# Nanobody mutations at the surface of a metallopeptidase domain

The nanobody covered a surface of its target, a metallopeptidase domain-containing protein, where largely nonpolar strands met helices bearing aromatic and charged side chains, with loops around them. Every structure and binding verdict here came from computation, and none from experiment.

Target sequence: MDFPRKLAESDALADVFELVKRAVDAVLGRNRGGLMLALADLGNSPQGFLGAFYPIASNVIVMNKVPLVRIRETNPELYRHYAFYVLLHEYLHALGFVDELACREQARRIAETLFGPEHLVTQVATDFSRFFPSLVFPDAAWQPQELSLEFVPGFDRGSASYFR

Starting nanobody: QVQLVESGGGLVQPGGSLRLSCAASGFTFSIYIMGWYRQAPGKQRELVARFLGRVLTNYADSVKGRFTISGDNAKNTVYLQMNSLKPEDTAVYYCNAERPRGVGSPPYDDYWGQGTQVTVSS

This is the structural model for those sequences.
């Protein structure tokens, strides 16, 4: 499979996630179904932020909307690469890679294997902090008073997650 | 300054009910993973119930169908409704606020309450 071309053809987050599942299966022989994606404002911090997370033993990946808005303003070509890496990282957590350092290294190796060392996905996976200026609002900090989840339709299409 | 204060523990007969409360101050808990853990004498602390955003819940198998976690954002308070209590539910129950761990997250700080004793005597 030509992963760089397939990623470049992807539009919706659900399409990117289907490619993430194929990537993990191709390199690790691992897969899982029954997942949902929720978007939420998880805040912004100039010193760091939460891009997404996977609550242990759940079926939901929660992605922060703030970096997605920021990417549109600063570096729109980064969107697919950021989305792929973020979903890959959290999918590995959902597969049981709970150690953060091990999860980051596994994501980096999958990216390098399928995209090569110079591809933007691999660069994001290798040095996430390099892209920080494109991901945060540099002069603001906030945390929302109430969590409002927006579920992405059609996520994890080849699995039982469509049946709840 | 972050504080979690539990209340509502006590002595109850098997089959009885209790409602635990955890009042949070010093942060807005809406984006924290809030949870209840318990520790019986001589055992490791174990998860009882967790939730995020009042829509994402997780229960230990041993309490499913008997315990319900809920929250009140206006009071910054998390509850654990415990029904059909059994002697094996006897433990100190702790409230926990956990920062989500994921891509880009800062170093983790977890917050714990002092605990409240629940005793189910046969």
């Amino acid at each position: 499979m030509d992963f760089p071309r397939k990623l470049a053809e992807s539009d919706a987050l659900a399409d990117v996630f289907e490619l993430v599942k194929r990537a993990v299966d191709a390199v690790l022989g691992r897969n899982r179904g029954g997942l949902m994606l929720a978007l939420a404002d998880l805040g912004n911090s100039p010193q760091g932020f939460l891009g997404a997370f996977y609550p242990i033993a759940s079926n939901v990946i929660v992605m922060n909307k703030v970096p997605l808005v920021r990417i549109r303003e600063t570096n729109p070509e980064l969107y697919r690469h950021y989305a792929f890496y973020v979903l890959l990282h959290e999918y590995l957590h959902a597969l049981g890679f709970v150690d953060e350092l091990a999860c980051r290294e596994q994501a980096r190796r999958i990216a390098e294997t399928l995209f090569g060392p110079e591809h933007l996905v691999t660069q994001v996976a290798t040095d996430f902090s390099r892209f920080f200026p494109s991901l945060v609002f540099p002069d603001a900090a906030w945390q929302p008073q109430e969590l409002s989840l927006e579920f992405v339709p059609g996520f994890d299409r080849g699995s039982a997650s469509y049946f709840r | 300054q972050v504080q979690l204060v539990e209340s509502g523990g006590g002595l109850v007969q098997p089959g009885g009910s209790l409602r635990l409360s955890c009042a949070a101050s010093g942060f807005t808990f809406s984006i924290y993973i809030m949870g209840w853990y318990r520790q019986a004498p001589g055992k490791q602390r174990e998860l009882v119930a967790r939730f995020l955003g009042r829509v994402l819940t997780n229960y230990a198998d041993s309490v499913k169908g008997r315990f319900t976690i809920s929250g009140d954002n206006a009071k910054n308070t998390v509850y654990l409704q415990m029904n059909s209590l059994k002697p094996e539910d006897t433990a100190v129950y702790y409230c926990n606020a956990e920062r989500p761990r994921g891509v880009g997250s800062p170093p983790y700080d977890d917050y714990w309450g002092q605990g409240t004793q629940v005793t189910v005597s046969s």

Numbering ran sequentially along each chain, with no antibody scheme. Each mutant was built on the current lead, initially the starting nanobody, and compared with it. Mutations were carried forward only where stated.

## CDR3 and CDR2 along the strands and helices

P100R replaced a CDR3 proline that rested against target L50 and F53. The model said it weakened the interface. The mutant could not be placed reliably on the target; a long, charged side chain probably suited this nonpolar patch poorly.

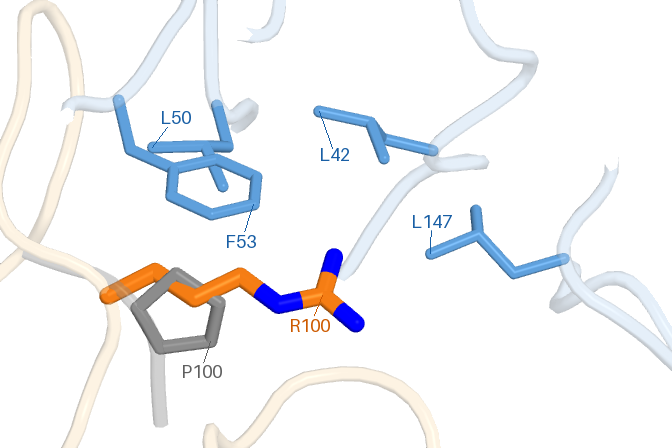
P100R beside target L42, L50, F53 and L147, with the old side chain gray, the new one orange and target residues blue. Here and below, any dashes link polar atoms that lie close in one sampled model; the discussion ignores those that don't recur across predictions.

N58F came with V103R. Binder N58 only grazed target I56 and A57. Binder V103 nestled among target Y85, V86, H89 and F128, while its backbone hydrogen-bonded to target G51, A52 and E90. Carrying both mutations, the nanobody was predicted to bind more weakly than the current lead. No dependable pose emerged. Arginine may have been too long for the valine's pocket, although N58F could also have contributed.

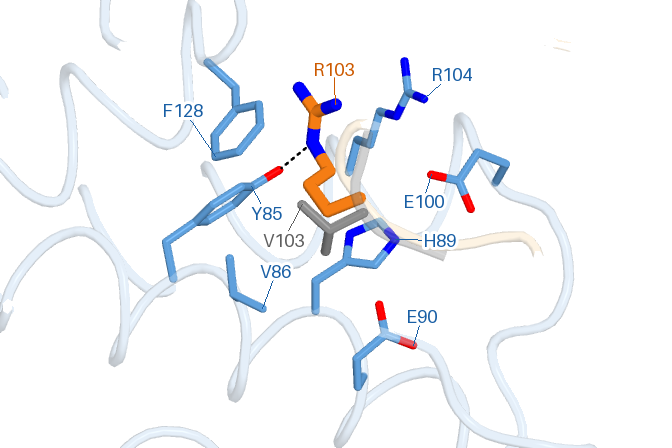
V103R among target Y85, V86, H89, E90 and F128.

L52M and R101M changed a CDR2 leucine lying against target F53 and L147 and a CDR3 arginine that brushed target L50, F53, Y54 and E100. In this variant, predicted recognition of the target was far poorer than in the current lead. Its binding position was uncertain. Losing either the leucine's branched shape or the arginine's charge near target E100 might have mattered.

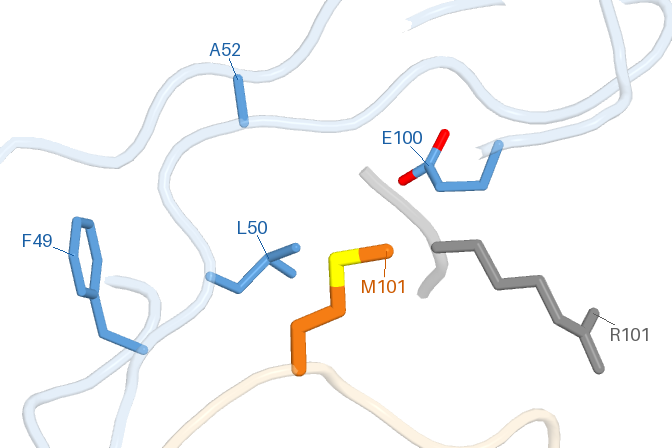
R101M laid onto the earlier design's pose, near target F49, L50, A52 and E100.

## CDR1 and the flanking loop

S30T added a methyl group to a serine that hydrogen-bonded to the backbone of target P144 and Q145 and leaned on target E146. The mutant looked like a wash in the prediction. Threonine kept those bonds and spread its packing along target P144 through L147, while binder I31 reached target L42. The added contact apparently counted for little.

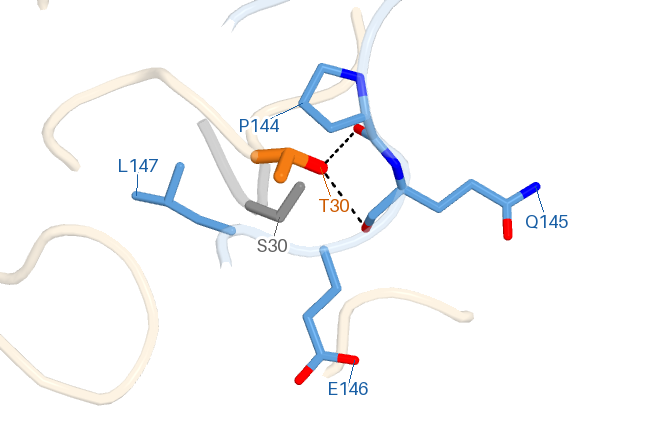
S30T beside target P144, Q145, E146 and L147.

## CDR3 along the strand edge

P100I put a branched hydrocarbon in place of the proline touching target L50 and F53. According to the model, it weakened the interface. Isoleucine touched the same pair, and binder V55 gained contact with target P55, so the contacts did not explain the loss. Since arginine also fared worse here, the proline ring may have helped shape CDR3.

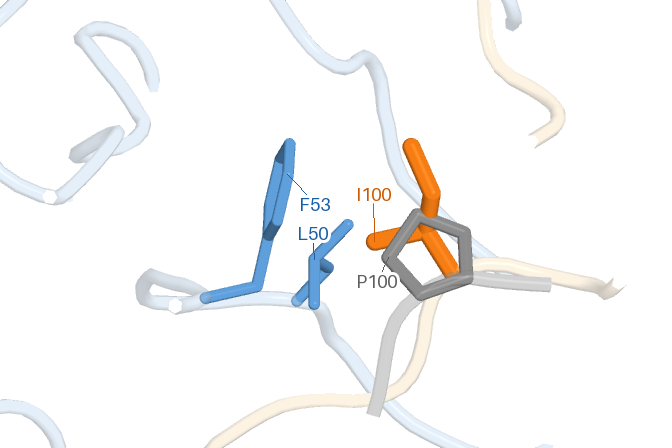
P100I against target L50 and F53.

G102Y placed an aromatic ring on a glycine that skimmed target L50, A52, F53, H89, E90 and E100. With it, the nanobody was expected to be a far weaker binder than the current lead. The model found no convincing placement. The loop passed between strand and helix here, probably leaving too little room for tyrosine.

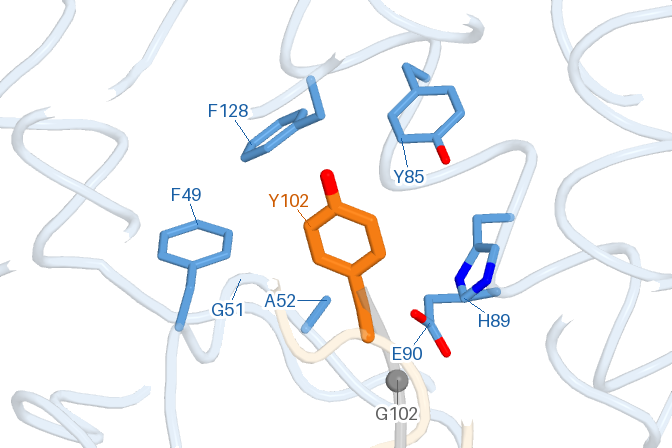
G102Y among target F49, G51, A52, Y85, H89 and E90.

G104Y enlarged another CDR3 glycine, one in faint contact with target F49 and F128. Modelled recognition was poorer in this variant than in the current lead. Tyrosine settled against target F49, F128 and V136, but binder S105 lost its backbone hydrogen bond to target F49. The new packing seemingly came at the expense of pairing with the strand.

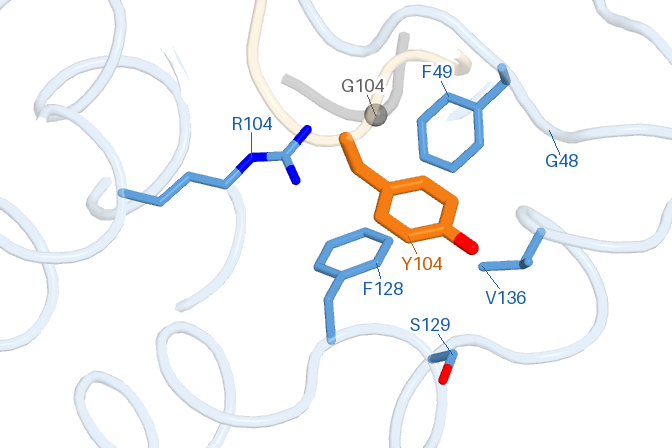
G104Y near target F49, R104, F128 and V136.

S105K changed the serine whose backbone paired with that of target F49. This mutant looked like a large improvement in the model and became the current lead. Lysine preserved the bond, binder V103 gained packing against target G51 and A52, and binder V55 met target V60. The loop may have seated more snugly, though no new contact of the lysine itself explained the gain.

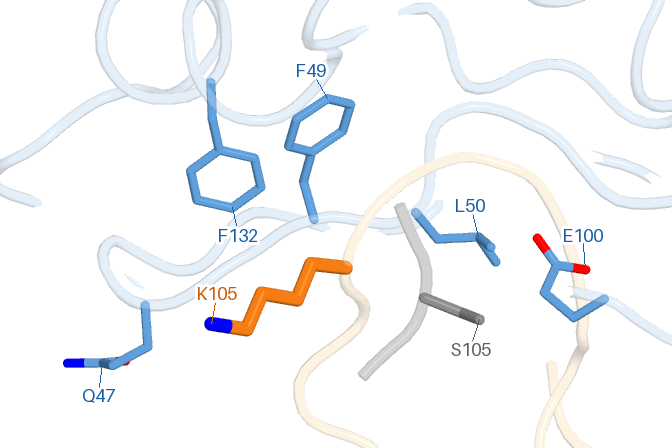
S105K with target Q47, F49, L50, E100 and F132.

## The CDRs across the strands and outer loops

S30K, Y32H, L56E and G102A came together. Binder S30 bonded to the backbone of target P144 and touched target E146, binder Y32 grazed target Q143, and binder L56 lay on target S58. Binder G102 still skimmed strand and helix. The model said the set greatly weakened the interface.

The pose shifted, and binder K30 lost the serine's hydrogen bond, while H32 made no consistent contact. Binder E56 bonded to target S58 and the backbone of target N59, and binder A102 pressed on target F53. Binder V103 lost its packing against target G51 and A52. Even a methyl at position 102 may have displaced the loop, but its effect was not isolated.

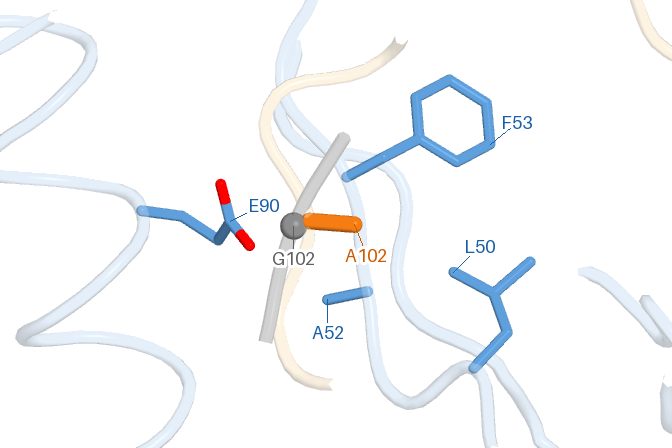
G102A beside target L50, A52, F53 and E90.

I31L, L56Y, G102S and P107I altered the same glycine along with an isoleucine loosely touching target L42, F53, P144 and L147, the leucine on target S58, and a proline on target S45. Carrying these, the nanobody was predicted to bind far more weakly than the current lead. No trustworthy complex resulted. Crowding at binder position 102 was again plausible, though any of the mutations could have been responsible.

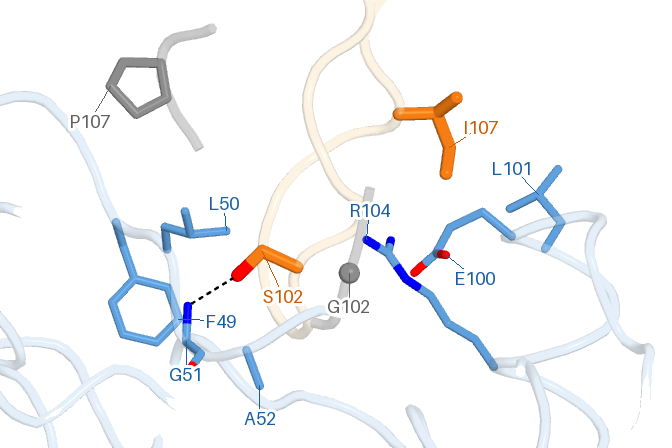
G102S and P107I with target F49, L50, G51, A52, E100 and R104.

S30L, I33T, R54G and V55I spanned CDR1 and CDR2. Binder S30 held target P144 and E146, and binder I33 brushed target P55. Binder R54 had no stable partner, while V55 rested on target P55 and V60. Predicted recognition improved over the current lead, and all four mutations were carried forward.

Binder L30 traded the hydrogen bond for packing along target P144 through L147, and binder I55 added target L149 to the valine's contacts. Binder T33 and G54 only grazed the target. Elsewhere, binder R101 gained a backbone hydrogen bond with target Y54, and binder I31 and L52 reached target F53 and P55, respectively, although binder L52 and V103 gave up some packing. Broader nonpolar coverage probably helped, but no single mutation could be credited.

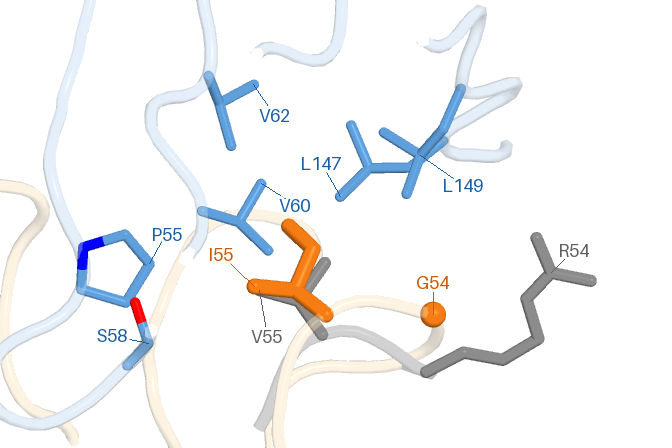
V55I and R54G near target P55, S58, V60, V62, L147 and L149.

L52Y and Y108L replaced a CDR2 leucine seated on target F53 and P55 and a CDR3 tyrosine at the fringe of target L50 and Q143. In the prediction, the mutant looked like a step backward. Binder Y52 kept the leucine's partners and added target L147, while binder L108 only brushed target Q143. However, binder L30, I55 and K105 lost their packing against target P144, P55 and F132, respectively. The larger ring may have nudged neighbouring loops aside, though Y108L could have shared the blame.

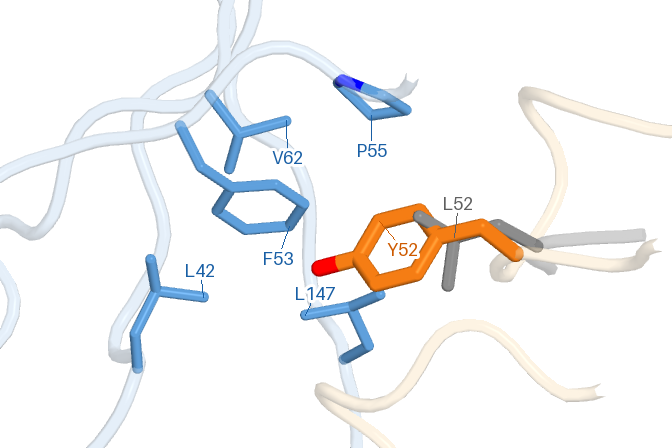
L52Y among target L42, F53, P55, V62 and L147.

## The CDR3 tip at the helices, and CDR2

V103A trimmed the valine enclosed by target Y85, V86, H89 and F128. The model said it left the interface about as strong, and the current lead kept valine. Alanine retained the backbone bonds to target G51, A52 and E90 but packed only against target V86 and H89. Read alongside the mutant containing V103R, this suggested that fitting in and preserving the backbone bonds mattered more than filling the pocket.

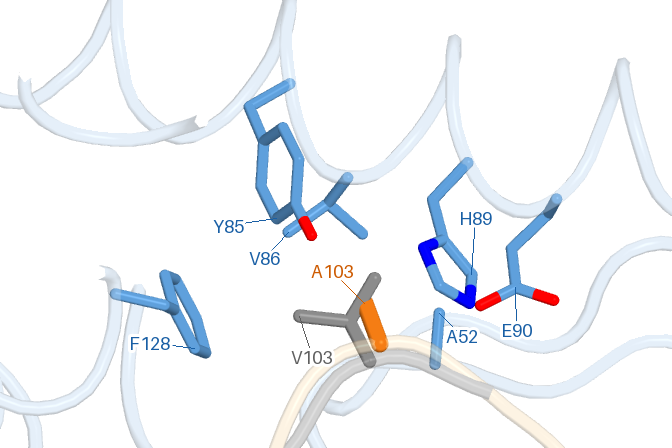
V103A among target A52, Y85, V86, H89, E90 and F128.

G54R and K105Y restored arginine at a glycine that grazed target L149 and replaced the lysine that paired with target F49 and touched target F132. With both, the nanobody was expected to bind more strongly than the current lead, and it took over that role.

Binder Y105 kept the backbone bond and lay against target F49, R104, F128 and F132. The backbone of binder G104 gained a hydrogen bond to target R104, and binder I31 met target L50. Since binder R54 only skirted target L149 and F151, a ring suited to aromatic neighbours and an arginine was the likelier explanation, although the mutations were not tested separately.

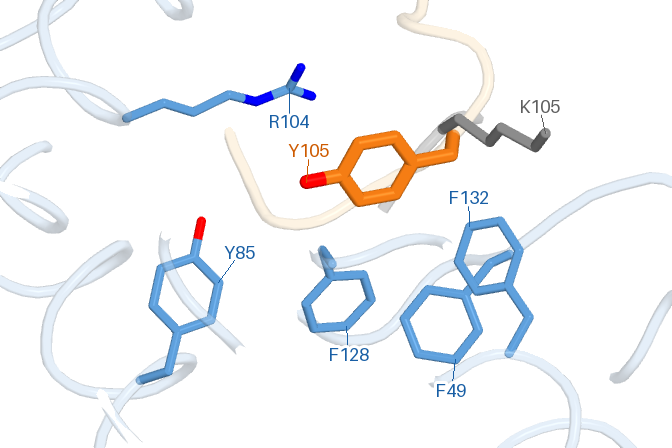
K105Y with target F49, Y85, R104, F128 and F132.

R50F and G104K changed a CDR2 arginine that hydrogen-bonded to the backbone of target I56 and the glycine whose backbone bonded to target R104. In this variant, computed recognition was far poorer than in the current lead. Binder F50 lost the arginine's bond. Binder K104 kept its backbone bond and touched target E100, but despite some new contacts elsewhere, binder I31, I55 and L56 came away from target F53, V60 and S58, respectively. The missing bond, added bulk at position 104, or both may have unsettled the fit.

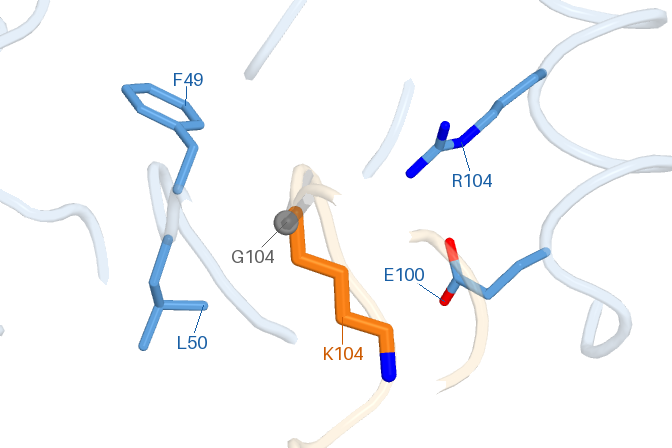
G104K near target F49, L50, E100 and R104.

T33D, L56F, G102V and G104F replaced a threonine brushing target P55, the leucine on target S58, and the glycines flanking binder V103. One glycine skimmed target A52, F53 and the helices, and the other bonded to target R104. The mutant looked like a large step backward in the model. It had no reliable pose. Both glycine positions had already fared badly with tyrosine alone, so crowding at the tip was a reasonable, unproven explanation.

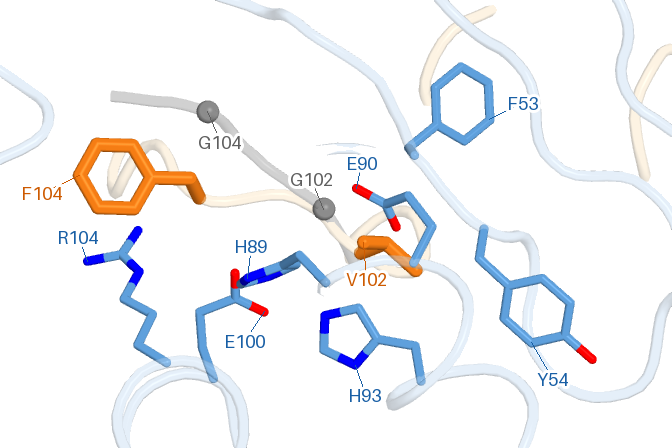
G102V and G104F laid onto the earlier design's pose, near target F53, Y54, H89, E90, H93, E100 and R104.

## The whole interface

The best design was the lead produced by G54R and K105Y. It differed from the start by S30L, I33T, V55I and S105Y, had a confidently modelled interface, and was predicted to bind far better.

Final nanobody: QVQLVESGGGLVQPGGSLRLSCAASGFTFLIYTMGWYRQAPGKQRELVARFLGRILTNYADSVKGRFTISGDNAKNTVYLQMNSLKPEDTAVYYCNAERPRGVGYPPYDDYWGQGTQVTVSS

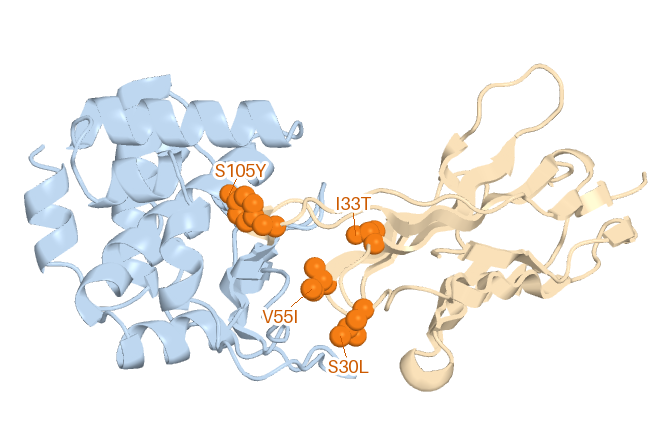
The final complex, with the target pale blue, the binder pale orange and side chains that differed from the start as orange spheres.

The predictions favored a CDR3 that gripped the target through its backbone, with binder R101 paired to target Y54, binder V103 to target G51 and A52, and binder Y105 to target F49. Within that loop, they favored proline at 100, glycine at 102 and 104, and a small nonpolar residue, valine or alanine, at 103. Position 105 was the place for a large side chain: lysine was much better than serine, and the best design set tyrosine against target F49, R104, F128 and F132.

Around this core, the favored design had aliphatic side chains at binder positions 30, 31, 52, 55 and 56, and an arginine at 50 bonded to the target backbone, though these preferences rested mostly on combined mutations. The predictions argued against replacing binder P100 or adding bulk at the two tip glycines and, less certainly, against a long, charged residue at 103 or aromatic rings at 50 and 52.